Shaping a minibinder against a bacterial flavin reductase

The target is a flavin reductase (NADH)/cob(II)yrinic acid a,c-diamide reductase from Pseudomonadota, and the binder is a helical protein of 85 residues.

Target sequence: MIQPATDQLTDDFRSAMRQLAATVNIITAGEGDQRRGLTATAVCSMSLTPPSMLVCVNRFGEAHKAITSAGSFCVNILADRQREVAMRFAGQIGHMGEDKFAPYRWTSLATGAPALDDAMANLDCEIATVSETDSHSIFIGNVKAIRFGPETSPLLHYNRNFFTLANQNAL

Starting design: DRELVKSFMEDFAERNGYILKKGNYERFYFEFKKQAIELLKELGLKKKDKKFKELFREFMKRYNEYMKENYPDYDKMEMAAKFNF

The binder's second helix rests on the target's Asn58, Phe60 and Gly61, and its third follows the target loop from Gln92 to Met96. Its fourth helix lies against the target's Phe13, Met17, Ala90, His157 and Phe162. Nearby, binder Asp73 and Glu78 form salt bridges with target Arg14, Arg18 and Arg160.

All structures and effects here come from a structural model, so they are plausible predictions that no experiment has checked. Each mutant is built on the incumbent, the best design so far, and compared with it.

1. E26S/A80K/A81Y/N84L is predicted to impair binding. Ser26 keeps the hydrogen bond to target Asn58, but the other three replacements lose their hold on target Ala90, Thr41, His157 and His136, and the binder shifts. The two alanines may occupy spaces too tight for lysine and tyrosine, though no replacement is tested alone.

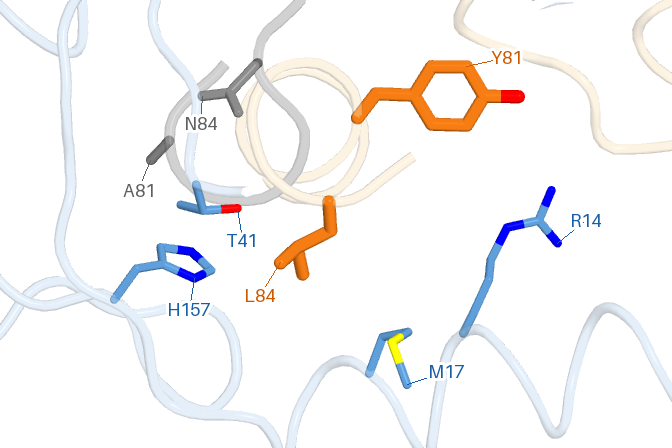
N84L and A81Y near target Arg14, Met17, Thr41 and His157, with the old binder laid onto the new pose, old side chains gray, new ones orange and target residues blue. The close-ups each come from a single predicted structure, whose polar contacts are dashed; the discussion ignores those that don't recur across predictions.

2. With Y25V/F83Q, the modelled interface deteriorates, and the binder cannot be placed reliably. Tyr25 only grazes the target, whereas Phe83 sits against target Phe13, Arg14 and Met17. Putting a polar amide on that largely hydrophobic patch is the likelier cause.

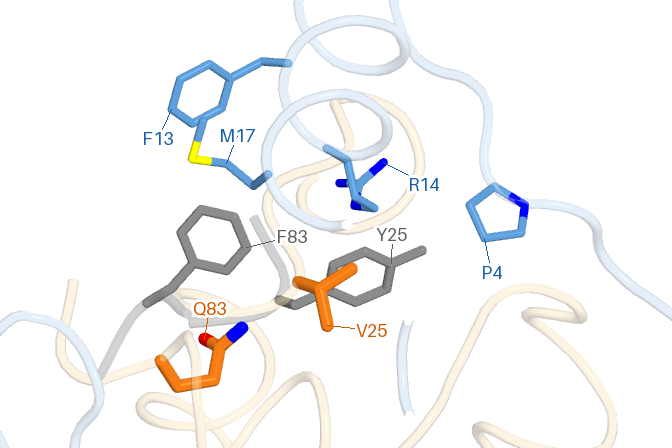
F83Q and Y25V beside target Pro4, Phe13, Arg14 and Met17.

3. D73K is predicted to be deleterious. In the loop before the fourth helix, Asp73 pairs with three target arginines. Lysine gives up those salt bridges for one with target Asp11, and although binder Asp75 picks up Arg160, a positive charge seems poorly suited to this basic surface.

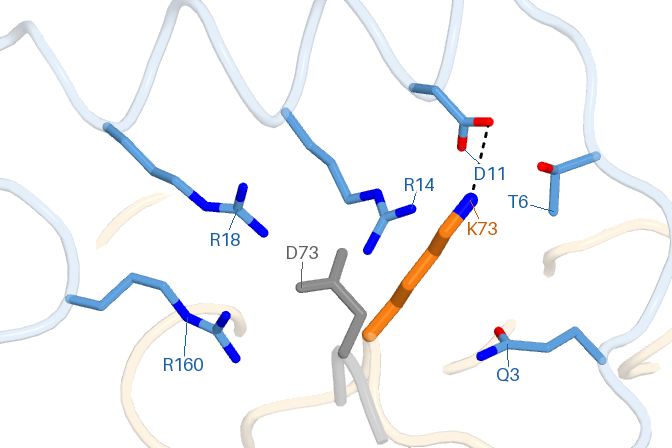
D73K with target Asp11, Arg14, Arg18 and Arg160.

4. P72Y/M77L is predicted to weaken binding. Position 72 has little contact with the target either way. Met77 reaches both Ala90 and Phe162 on the target, while Leu77 touches only Phe162, and binder Ala81 loses target His157. The shorter, branched leucine may fill this pocket less well.

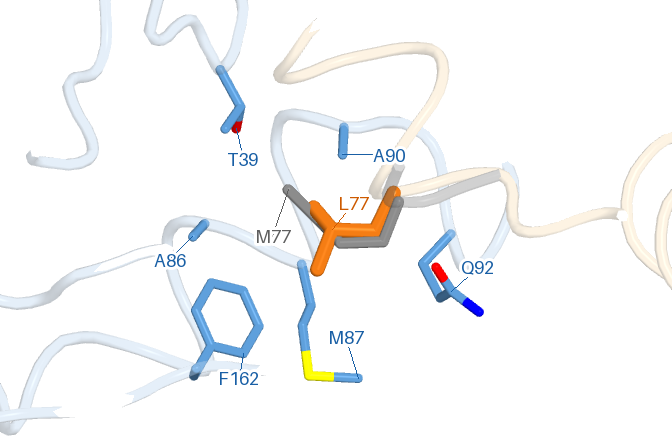
M77L among target Thr39, Met87, Ala90 and Phe162.

5. The modelled interface improves with K82R/N84G. Lys82 hydrogen-bonds to the backbone of target Leu20; arginine, with more donors, bonds to that of Met17 as well, while giving up contact with His157. Gly84 leaves target His136 and merely brushes Asn58. The extra bond or a more flexible tail could explain the gain, and this mutant becomes the incumbent.

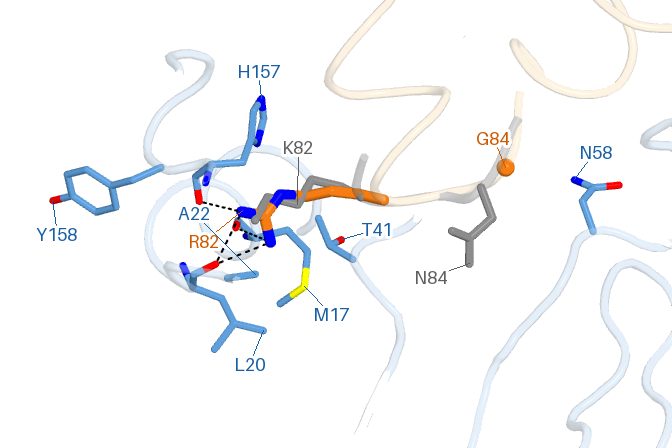
K82R and N84G with target Met17, Leu20, Asn58 and His157.

6. Y74L/R82M is predicted to impair binding. Leu74 leans on target Arg14, which tyrosine hardly reaches, and Met82 still lies against target Met17. However, methionine's side chain cannot donate hydrogen bonds, so both links to the target backbone vanish, and the binder moves. Position 82 probably needs more than hydrophobic bulk.

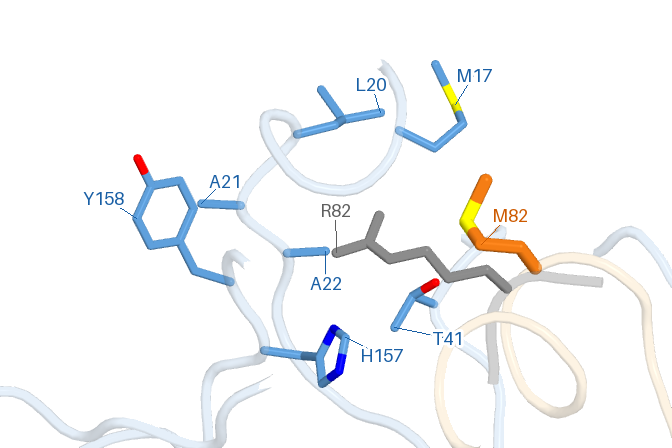
R82M beside target Met17, Leu20 and Thr41.

7. E78K/A81K is predicted to be strongly deleterious, and the model finds no convincing placement. Glu78 pairs with target Arg14 and Arg18, while Ala81 holds its backbone against target Thr41. The lysines plausibly bring charge repulsion at the first site and crowding at the second.

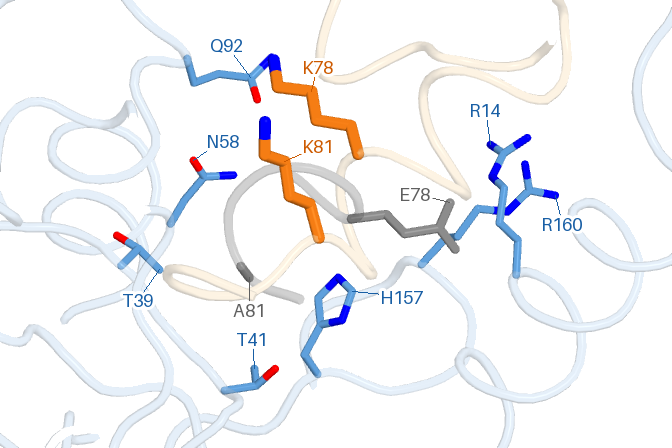
E78K and A81K near target Arg14, Thr41, His157 and Arg160, with the mutant laid onto the incumbent's pose.

8. With E78S/A80D, the modelled interface deteriorates sharply. The binder settles in a different position, with Ser78 at target Gln92 instead of the arginines, and Asp80 paired with target Lys100 where alanine rested on Ala90. The new salt bridge apparently cannot make up for the contacts abandoned.

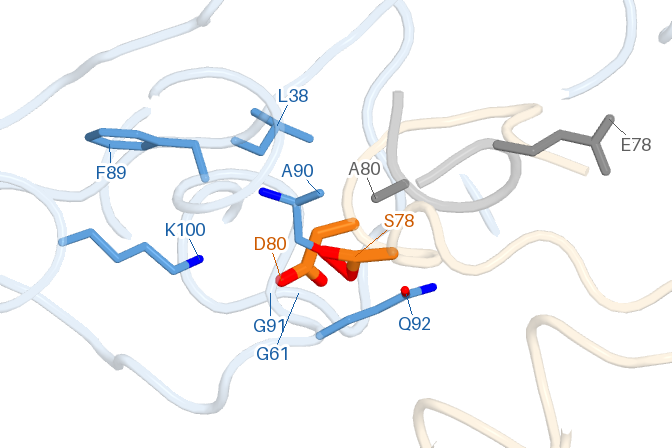
E78S and A80D near target Ala90, Gln92 and Lys100, with the old binder laid onto the new pose.

9. F30H/E69L is predicted to impair binding severely. Neither residue at position 69 makes lasting contact. In the second helix, Phe30 covers target Asn58, Phe60 and Gly61, but the smaller, more polar histidine keeps only Phe60. That reduced coverage is the most visible explanation.

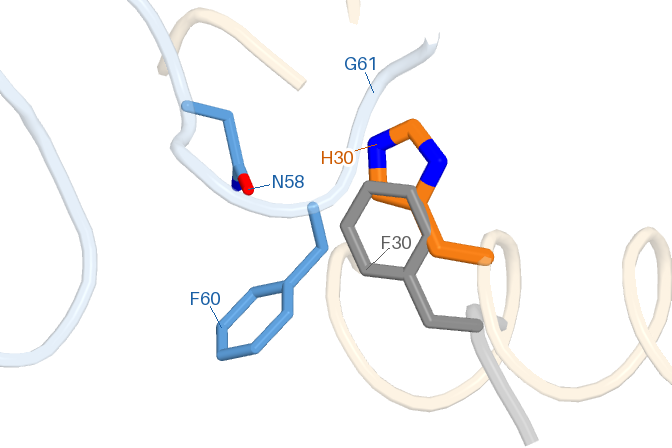
F30H against target Asn58, Phe60 and Gly61.

10. K76F is predicted to be beneficial. Lys76 lies along target Gly91 and Gln92, and phenylalanine extends the contact to Ala90. Binder Arg57 and Met60 also reach target Ile93. A flat, uncharged ring probably suits this stretch of small residues better than a flexible lysine, and Phe76 is carried forward.

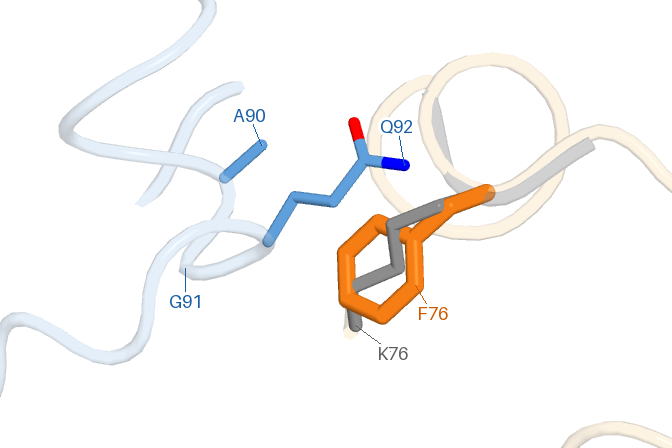
K76F alongside target Ala90, Gly91 and Gln92.

11. F56Y is predicted to be neutral. Both rings sit on target Gly94 and Met96 from the third helix, and the added hydroxyl finds no partner on the target. Contacts elsewhere are traded without a clear net gain, so the incumbent keeps Phe56.

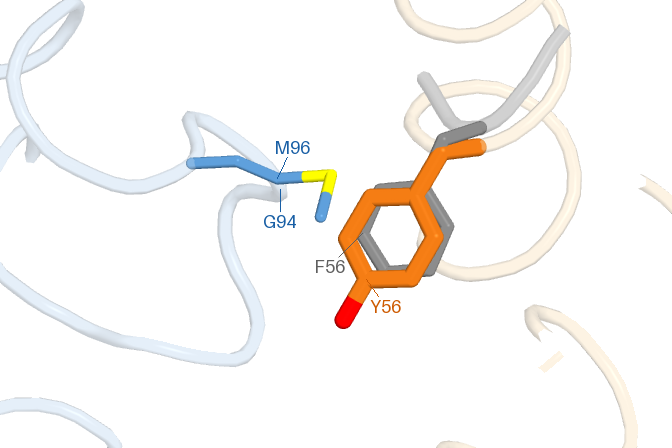
F56Y over target Gly94 and Met96.

12. A81W is predicted to be highly deleterious. Tryptophan preserves alanine's backbone bonds to target Thr41, hydrogen-bonds to His157 and touches a pocket lined by Thr39, Met87, Ala90 and Phe162. These contacts do not explain the outcome. The ring may crowd space that binder Met77 already uses, and a residue that touches more need not fit better.

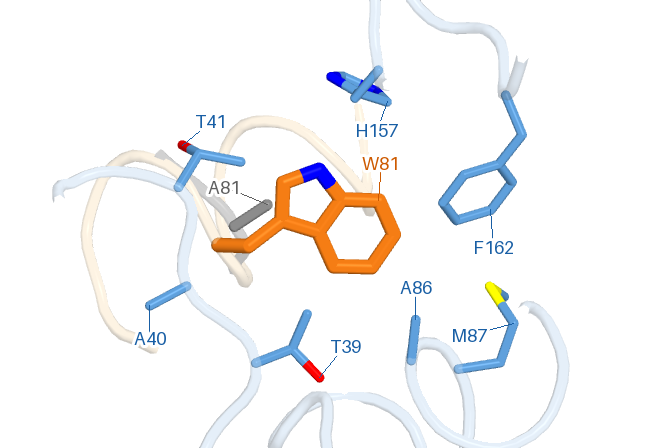
A81W among target Thr39, Thr41, Met87, His157 and Phe162.

13. G23S/F56Y/M77F/M79E is predicted to improve binding. Ser23 gains hydrogen bonds to target Asp11 and Arg14, where glycine only skims Thr10. Phe77 retains methionine's contacts with target Met87, Ala90 and Phe162 and adds Thr39, Ala86 and His157. Glu79 forms a salt bridge with target Arg14 as binder Asp73 loses its own. Tyr56 keeps the same partners and makes no predicted difference alone, so the gain probably lies among the other three. All four enter the incumbent.

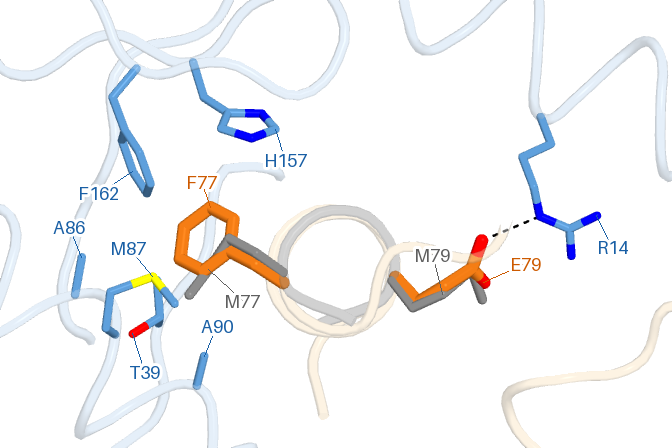
M77F and M79E with target Arg14, Thr39, Met87, Ala90, His157 and Phe162.

14. The modelled interface deteriorates greatly with E26D/Y56R/A81G/F83Y. Asp26, Gly81 and Tyr83 keep their predecessors' main contacts with target Asn58, Thr41 and Phe13, and Arg56 even adds a salt bridge to target Asp99. Binder Lys33 loses target Glu62, but the contacts reveal no clear culprit. Glycine might loosen the fourth helix, or the ring at 56 might be missed.

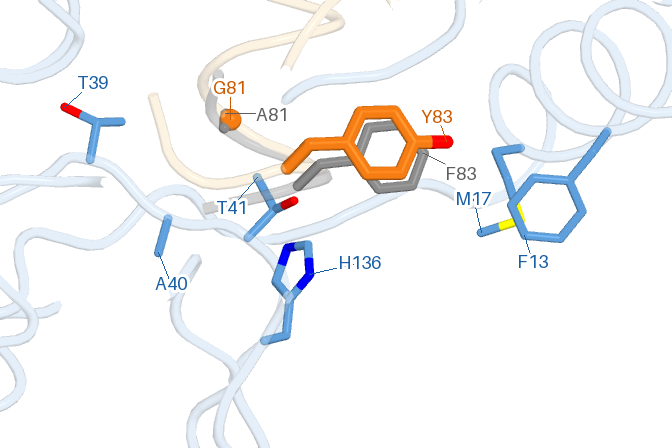
F83Y and A81G near target Phe13, Met17, Thr41 and His136.

15. R57L/D73Q/F76T/E78I is predicted to impair binding substantially. Leu57 stays on target Gly94 and His95. Gln73 loses a backbone bond to target Arg160, Thr76 swaps ring packing for a hydrogen bond to target Gln92, and Ile78 cannot form a salt bridge with target Arg18. Removing two acids and a useful ring may all contribute.

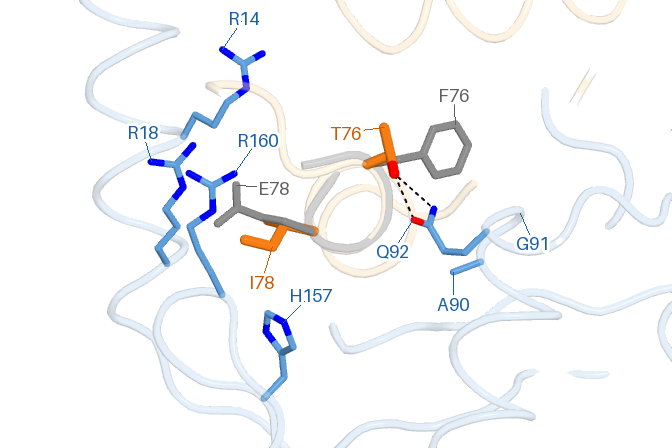
E78I and F76T with target Arg18, Gly91, Gln92, His157 and Arg160.

16. N16Y/K22P is predicted to be very deleterious. Position 16 stays clear of the target. At the end of the first helix, Lys22 makes only glancing contact; proline meets target Arg14, but neighbouring binder Ser23 loses its bonds to Asp11 and Arg14. Proline's rigid backbone may misdirect the loop that follows.

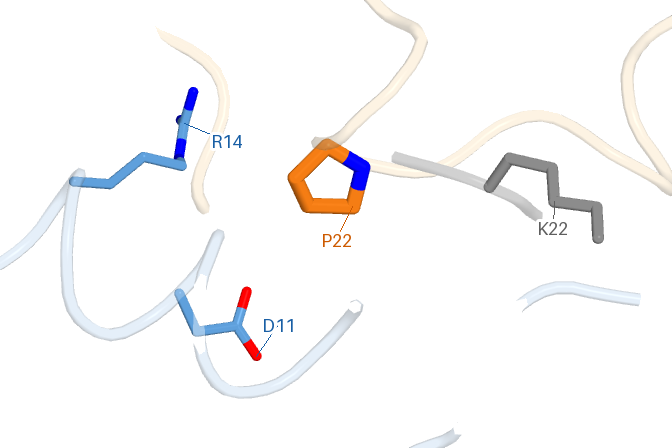
K22P near target Asp11 and Arg14, with the old binder laid onto the new pose.

The best design is mutant 13, which carries G23S/F56Y/K76F/M77F/M79E/K82R/N84G relative to the start. Its interface is modelled with confidence, and it is predicted to bind far better than the starting design.

Final design: DRELVKSFMEDFAERNGYILKKSNYERFYFEFKKQAIELLKELGLKKKDKKFKELYREFMKRYNEYMKENYPDYDFFEEAARFGF

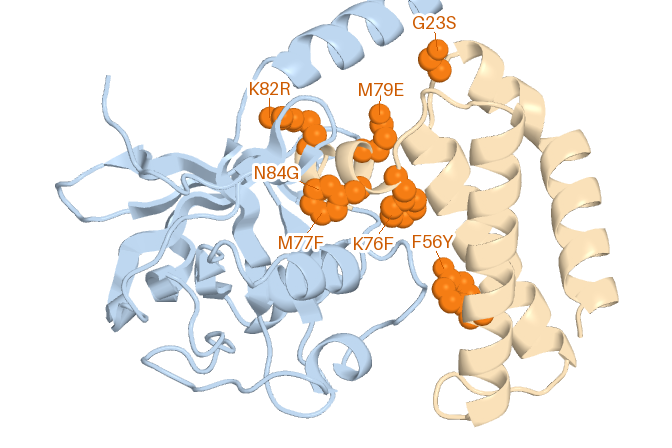
The whole final complex, with the target pale blue, the binder pale orange and side chains that differ from the start as orange spheres.

The predictions favor a binder anchored by its fourth helix. Phenylalanines fit at 76, along target Gly91 and Gln92, at 77, in the pocket around Met87 and Phe162, and at 83, against Phe13. Arginine at 82 supplies hydrogen bonds to the target backbone at Met17 and Leu20, and acids at 73, 78 and 79 complement the target's arginines. Alanine is favored at 80 and 81, followed by glycine at 84. Elsewhere, the favored design has phenylalanine at 30, either phenylalanine or tyrosine at 56, and serine at 23 facing target Asp11.

The predictions argue against positive charge at 73 or 78, bulk at 81, smaller polar residues in place of the rings, and proline at 22. Of these preferences, only those at 56, 73, 76 and 81 are tested by single replacements; the others are inferred from combined changes.